The target was an Hpt domain-containing protein from Mariprofundus sp. NF.

Target sequence: MREGVVAGMDSGLTTSALLDDEKLASLFTMIRAPGKREQLICAFESSGSEHVEKLKLAVAQNDREAFFKRLHSLKGSAGTMALCGLVAICSLREDDEHPLTVSQMSTCAKVVEEVYQHSCSLLRDYQKSSVL

Starting minibinder sequence: MEEIIKYLPYLFGAIKEEVKYFKKKLNKVEKIIKEFEKKGDKISEEAKEIYIKKIERKEKLLIEDLIDFLKFFLLIIKFLIEELKENREERRR

Predicted complex (target, then binder):
Amino acid sequence: MREGVVAGMDSGLTTSALLDDEKLASLFTMIRAPGKREQLICAFESSGSEHVEKLKLAVAQNDREAFFKRLHSLKGSAGTMALCGLVAICSLREDDEHPLTVSQMSTCAKVVEEVYQHSCSLLRDYQKSSVL
Amino acid sequence: MEEIIKYLPYLFGAIKEEVKYFKKKLNKVEKIIKEFEKKGDKISEEAKEIYIKKIERKEKLLIEDLIDFLKFFLLIIKFLIEELKENREERRR
């Protein structure tokens, strides 16, 4: 069975689908020092890596409460770094009437990890641009 | 400045969303506490322990949520303040 959640992801995902250029530009226009920009990206990568690992652990433990907690945490840091694609995927609503199965949580965690990794790559590509 | 005006609403939005999330979770904890208080002596010690563990877990998760938000958010605020001070010094030259 193909995973419908990943239908919007492919190897050619555009920067605009995952990164809000205007929002990130507004942040980095205010935070201009390359060292500070590097520290922000590193902090996101570190916290995001922890959240993704804990998300996978929540799936392994069938812990829906921890699962949605980690989505929320990642959504927050992604939002401040203008990662709109990751925000959208992490905005999955908890529905007590139709709870996710373990299989659905597993699929979601895999998509989140893939988009997280791509988002980190986009932040690094943005950092390399001298335009900003 | 124009840059601050463009990004500052995103910071307020992040705080607003975190407050909304925290209030929602706190209301669930308060509901469980009130349910436990109403039952009081009418339930077994084993049932009381289940309530206590549930409350403790939810409180721990809330504290972790707050810490997760604050770690990253405060770093952004720190750098914004530092950049504003440096920008002001450049203008005085």

All structures and changes in binding reported here were predicted by computation, and none was measured.

Round 1 introduced E3V and A14L into the binder's first helix. The variant's predicted binding outperformed that of the starting design. Glu3 had rested against target Thr29 and Met30, whereas Val3 only grazed Met30. Ala14 had made no steady contact, but Leu14 reached target Gly79 and Thr80, and binder Tyr10 gained packing and a backbone hydrogen bond at Gly79. The larger nonpolar side chain plausibly covered surface left open by the small glycine, although neither substitution was tested alone. Both were carried forward in the new incumbent, the best design so far.

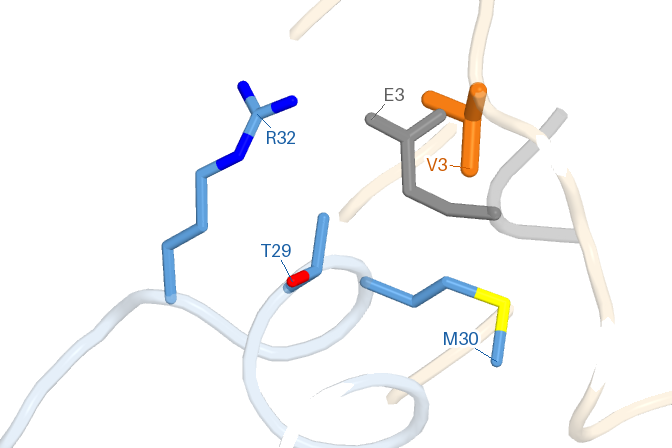
E3V near target Thr29, Met30 and Arg32, with the old side chain in gray, the new one in orange and target residues in blue. Throughout, dashed lines are the polar contacts of just the one model drawn; the description keeps to bonds found in a majority of the models.

Round 2 tested R57M in the second helix. Carrying it, the binder was predicted to bind worse than the incumbent. Arg57 had formed salt bridges with target Asp63 and Glu65, while Met57 found no steady partner. Methionine is long but uncharged, so the loss probably reflected the missing attraction to this acidic pair. Arg57 was kept.

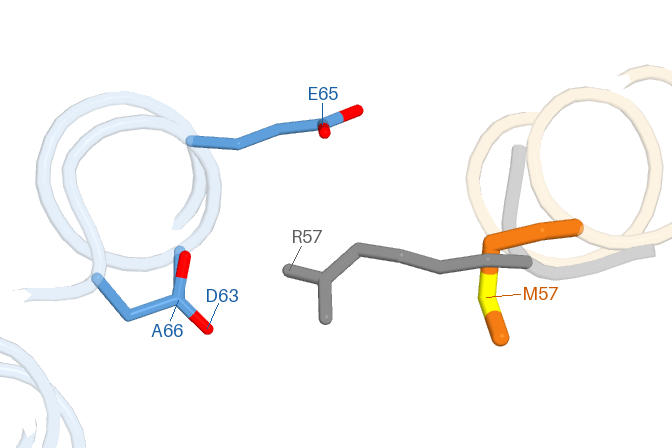
R57M beside target Asp63, Glu65 and Ala66.

Round 3 combined Y10E and D68Q. The variant was modelled to bind far less strongly than the incumbent. Glu10 formed a salt bridge with target Lys23 but lacked the tyrosine's contacts with Gly79. In the second helix, Gln68 hydrogen-bonded to target Glu50, giving up the aspartate's salt bridge to Lys69 and its hydrogen bond to Ser73. The new polar contacts apparently could not replace the old ones, though the loss could not be divided between the two sites. Both substitutions were discarded.

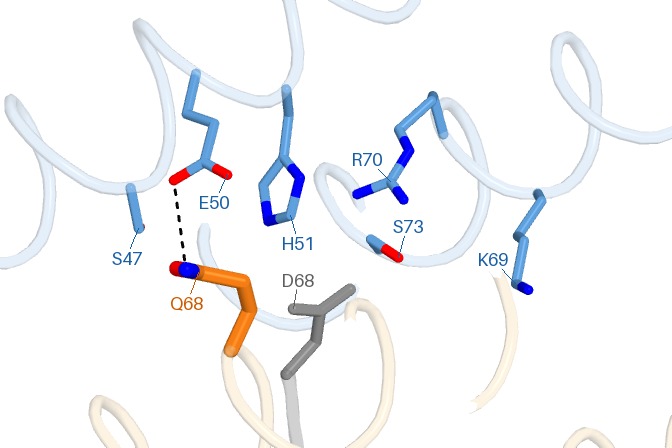
D68Q among target Glu50, His51, Lys69, Arg70 and Ser73.

In round 4, the substitution was E64G, and its predicted standing matched the incumbent's. Binder Glu64 had lain against target Lys69, which Gly64 scarcely reached, and neighboring binder Asp65 also lost its packing there. These contacts seemed to contribute little, and the incumbent stayed.

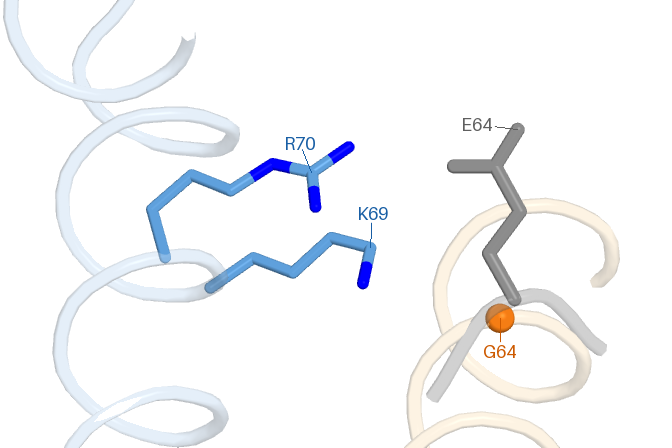
E64G near target Lys69 and Arg70.

For L75E, in round 5, predicted binding went down. Leu75, in the second helix, had packed against target Leu40, but Glu75 made only marginal contact. A carboxylate is costly to strip of water and gains little from a leucine, which probably explained the decline. Leu75 was retained.

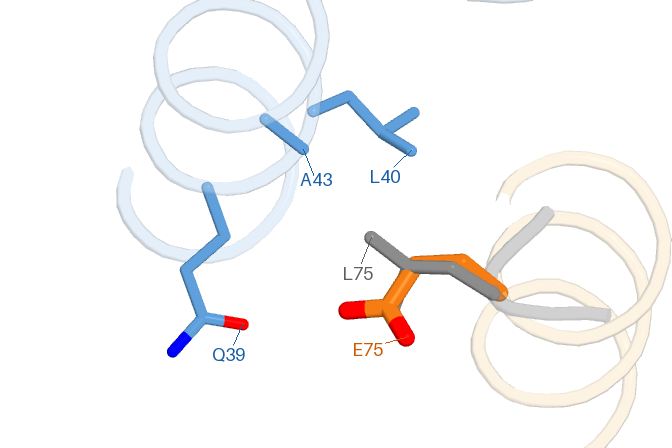
L75E facing target Gln39, Leu40 and Ala43.

Round 6 examined F72H. The variant's computed binding paralleled the incumbent's. Binder Phe72 had sat against target Ala43, Phe44, Ser77, Thr80 and Met81. The smaller, more polar histidine kept Ala43 and Ser77 and added a hydrogen bond to target Ser47, while binder Asn87 gained one to target Arg32. These bonds may have offset the lost packing. The substitution was not adopted.

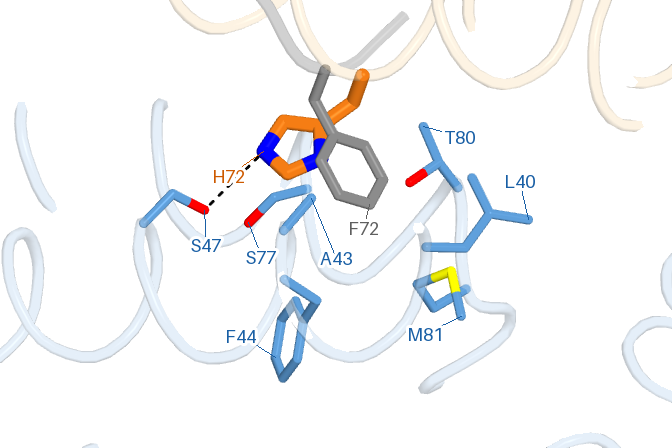
F72H amid target Ala43, Phe44, Ser47, Ser77, Thr80 and Met81.

With R57V, in round 7, the binder was expected to bind worse than the incumbent. The short, nonpolar valine made no steady contact, and the salt bridges to target Asp63 and Glu65 disappeared. As with methionine, the missing positive charge was the likely cause, and arginine stayed.

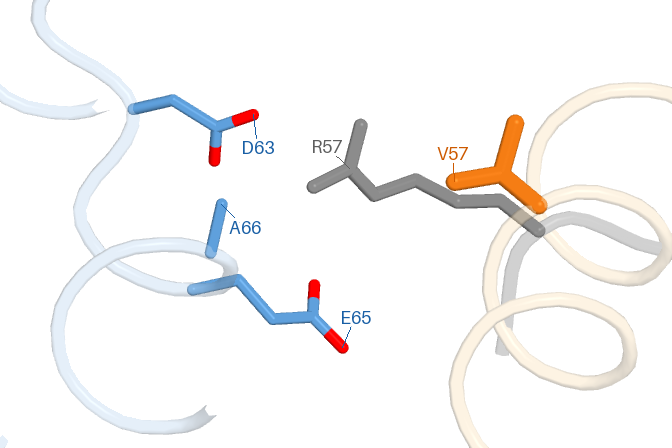
R57V beside target Asp63, Glu65 and Ala66.

Round 8 paired Y21F with F73W. The variant was predicted to bind less strongly than the incumbent. Phe21 packed on target His72 as the tyrosine had. Trp73 reached target Gly76 and Thr80, where the phenylalanine had lacked steady contact, and binder Asn87 and Glu90 engaged target Arg32. These added contacts did not explain the decline, and neither substitution was kept.

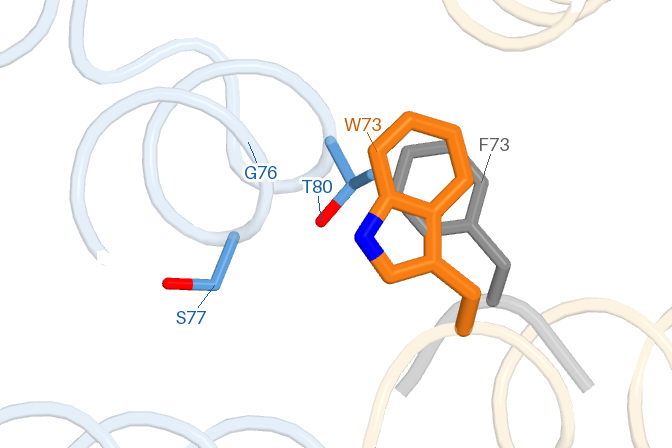
F73W near target Gly76, Ser77 and Thr80.

Round 9 tested F72M, which outperformed the incumbent in the prediction. Met72 touched the same target residues as the phenylalanine: Ala43, Phe44, Ser77, Thr80 and Met81. Nearby, binder Asp68 gained packing on target His51, and binder Lys71 formed a salt bridge with target Glu50. Binder Val3 also gained a backbone hydrogen bond with target Ser26. A flexible nonpolar chain may have filled this site while letting the helix settle more favorably than a rigid ring did. The variant became the incumbent.

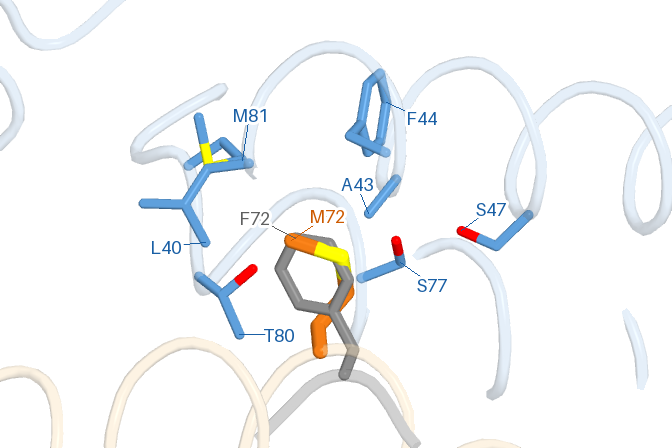
F72M amid target Ala43, Phe44, Ser47, Ser77, Thr80 and Met81.

For K54R, in round 10, predicted binding was flat. Neither lysine nor arginine at this second-helix position contacted the target steadily, and the charge was conserved. Binder Glu18 lost its packing on target His72 without evident cost. The incumbent was unchanged.

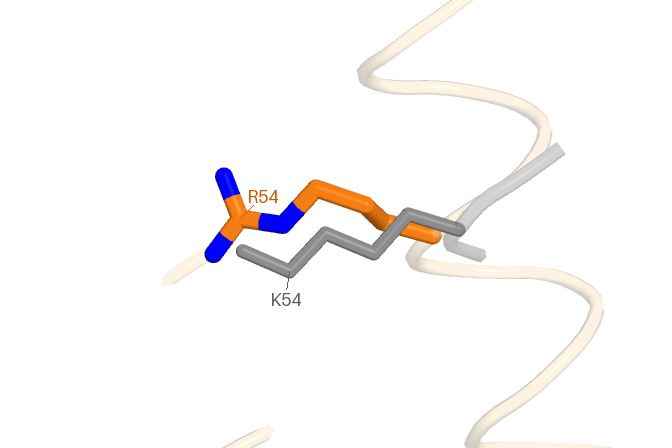
K54R, with no target residue close enough to be drawn.

Round 11 introduced D68E. The variant's modelled binding fell short of the incumbent's. Asp68 had formed salt bridges with target Lys69 and Arg70, hydrogen-bonded to Ser73 and packed on His51. Glu68 engaged only His51, and the bridge from binder Lys71 to target Glu50 was lost as well. Because the charge was the same, the extra methylene probably carried the carboxylate out of position, a reading that also fit the similarly long glutamine of round 3. Asp68 was kept.

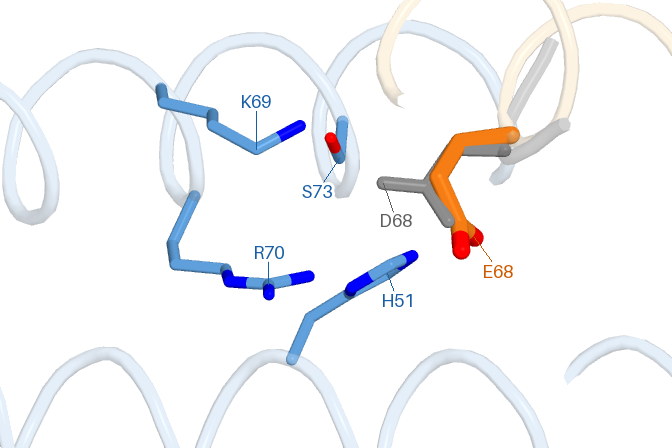
D68E among target His51, Lys69, Arg70 and Ser73.

Carrying R57T and E83I, in round 12, the binder was predicted to bind worse than the incumbent. Thr57 lost the salt bridges to target Asp63 and Glu65. Farther along the second helix, Ile83 still touched target Ile31 but lacked the glutamate's packing on Met30, hydrogen bond to the Ala33 backbone and salt bridge with Lys36. Removing Arg57 had already been unfavorable alone, so the cost of E83I remained uncertain. Neither was carried forward.

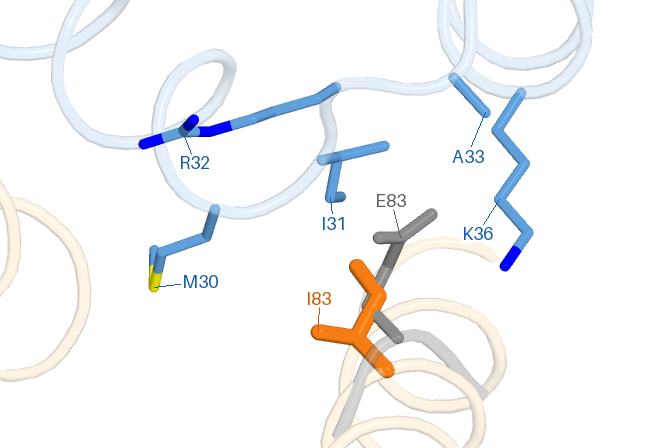
E83I near target Met30, Ile31, Arg32, Ala33 and Lys36.

Round 13 combined E64Y and I76F. The variant was expected to bind far less strongly than the incumbent. Tyr64 only brushed target Lys69 and lacked the salt bridge that Glu64 now made with Arg70. Phe76 added target Leu27 to the isoleucine's contacts with Leu40 and Thr80. Elsewhere, binder Asp68 lost its bridge to target Arg70 and its packing on Ser73, and binder Lys71 parted from target Glu50. Since glycine had earlier been tolerated at position 64, bulk from either new ring may have shifted the helix. Both were rejected.

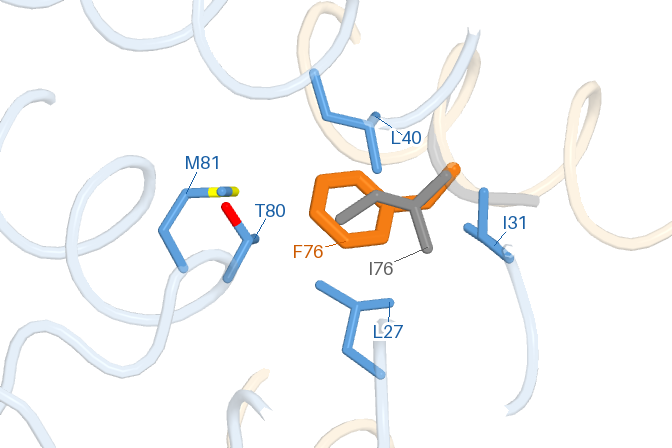
I76F among target Leu27, Ile31, Leu40, Thr80 and Met81.

In round 14, the substitutions were K58N and M72L, and the pair underperformed the incumbent in the prediction. Asn58 hardly reached target Glu65, with which the lysine had formed a salt bridge, although binder Lys28 took up a bridge there. The branched Leu72 kept the methionine's contacts except for target Ala43. Either the shorter neutral side chain at 58 or the altered fit at 72 could have been responsible. The incumbent stayed.

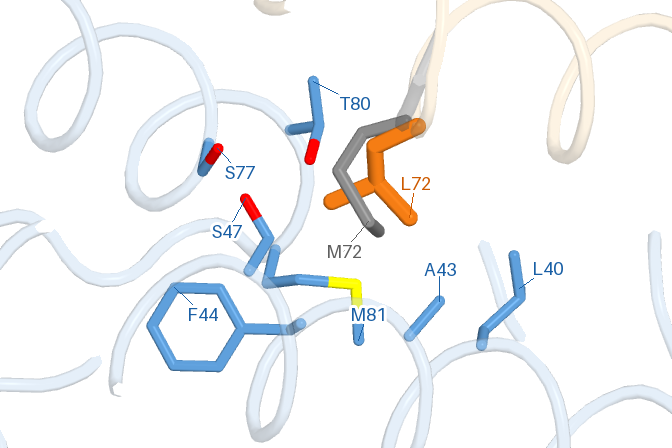
M72L amid target Ala43, Phe44, Ser77, Thr80 and Met81.

For L61N with N87R, in round 15, predicted binding was about level. Leu61 had packed on target Glu65 and Lys69, and Asn61 hydrogen-bonded to both, the latter through a backbone bond. Unlike the asparagine it replaced, Arg87 engaged the target, bonding to the Thr29 backbone but lying against the like-charged Arg32. Gains and penalties may have cancelled, and the pair was not adopted.

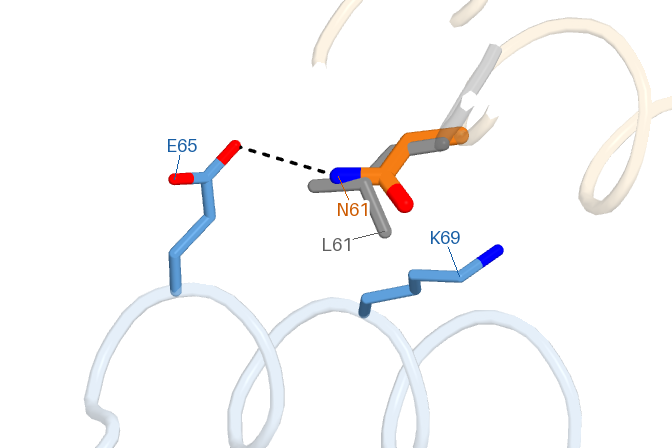
L61N beside target Glu65 and Lys69.

Round 16 tested I4V near the start of the first helix. The variant's computed binding was on a par with the incumbent's. Ile4 had only skimmed target Ser26, Thr29 and Met30, while Val4 packed on Met30. Binder Glu83 lost its hydrogen bond to the target's Ala33 backbone. Either branched nonpolar residue seemed adequate here, and Ile4 remained.

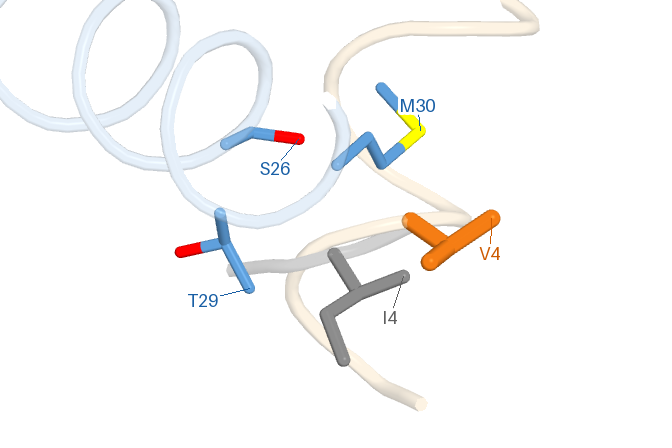
I4V near target Ser26, Thr29 and Met30.

With Y21K and E82Q, in round 17, the binder was predicted to bind far worse than the incumbent. Tyr21 had packed on target His72, and Glu82 had formed a salt bridge with target Lys36. The variant could not be placed reliably on the target, so its contacts were unknown. Losing a ring and an acidic partner at widely separated sites may have contributed, but neither effect was isolated. Both were discarded.

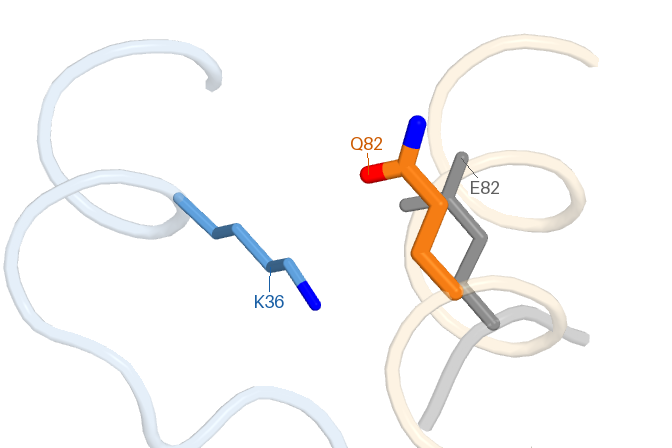
E82Q beside target Lys36.

Round 18 paired Y21W with K58R. The variant was modelled to bind about as strongly as the incumbent. Trp21 kept the contact with target His72 and extended to Lys69, while Arg58 preserved the salt bridge with target Glu65 and added packing. However, binder Glu18 lost packing on His72, as did binder Glu64 and Asp65 on Lys69. The larger residues seemed to redistribute contacts without net gain, and the incumbent stayed.

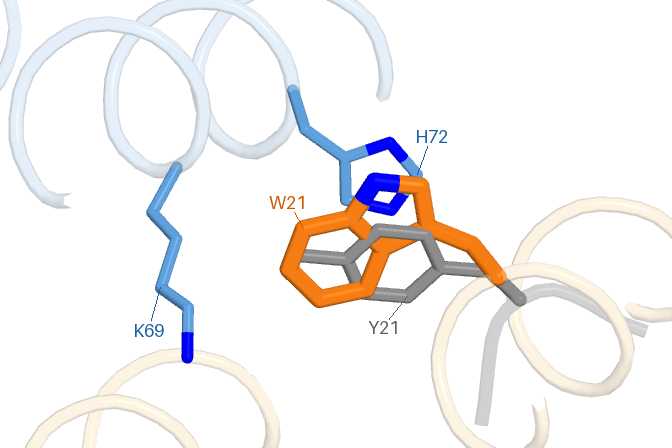
Y21W near target Lys69 and His72.

Round 19 examined Y10D, which underperformed the incumbent in the prediction. Like the glutamate of round 3, Asp10 formed a salt bridge with target Lys23 but lost the tyrosine's packing and backbone hydrogen bond at Gly79. Contacts from binder Leu8 to target Met30 and from binder Ile76 to target Leu40 also disappeared. Spanning Lys23 and Gly79 was apparently worth more than the charge pair. Tyr10 was kept.

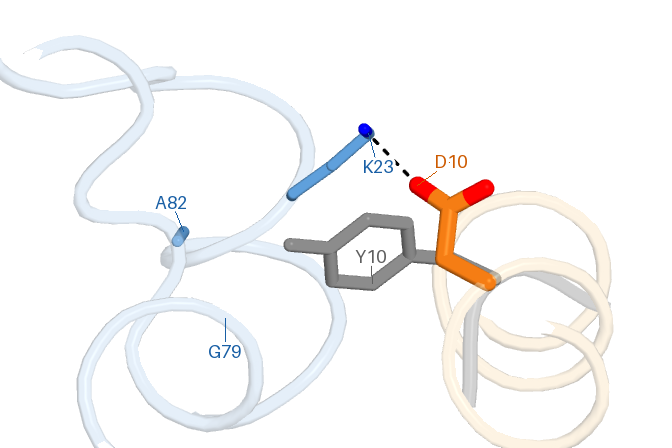
Y10D near target Lys23, Gly79 and Ala82.

The best design overall was that of round 9, carrying E3V, A14L and F72M. It had a confidently modelled interface and was predicted to bind better than the starting design.

Final sequence: MEVIIKYLPYLFGLIKEEVKYFKKKLNKVEKIIKEFEKKGDKISEEAKEIYIKKIERKEKLLIEDLIDFLKMFLLIIKFLIEELKENREERRR

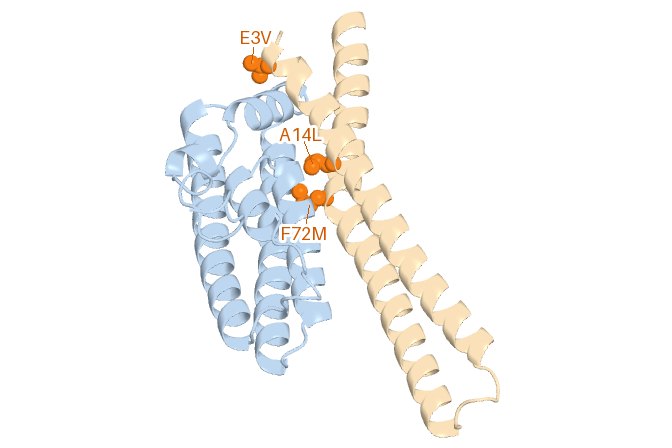
The final complex, with the target in pale blue, the binder in pale orange and side chains that differ from the start as orange spheres.

The predictions favored a nonpolar center flanked by well-placed charges. At binder position 72, methionine suited the site around target Ala43, Phe44 and Met81 better than phenylalanine or histidine. Leu75 was preferred to an acid against target Leu40. Tyr10 was favored for reaching both target Lys23 and Gly79, and Leu14, introduced together with Val3, covered Gly79 and Thr80. Binder Tyr7, Phe79 and Leu80 packed around target Leu27, Met30, Ile31 and Leu40 but were never varied.

Among the charges, the predictions favored Arg57 opposite target Asp63 and Glu65, and the short Asp68 among target Lys69, Arg70 and Ser73. Weaker evidence, from paired substitutions, supported a basic residue at binder position 58, an aromatic at 21, and glutamates at 82 and 83 facing target Lys36. The changes to avoid were neutralizing position 57, lengthening 68, placing acids at 10 or 75, and introducing rings at 64 and 76 together. Additional contacts alone did not ensure better predicted binding.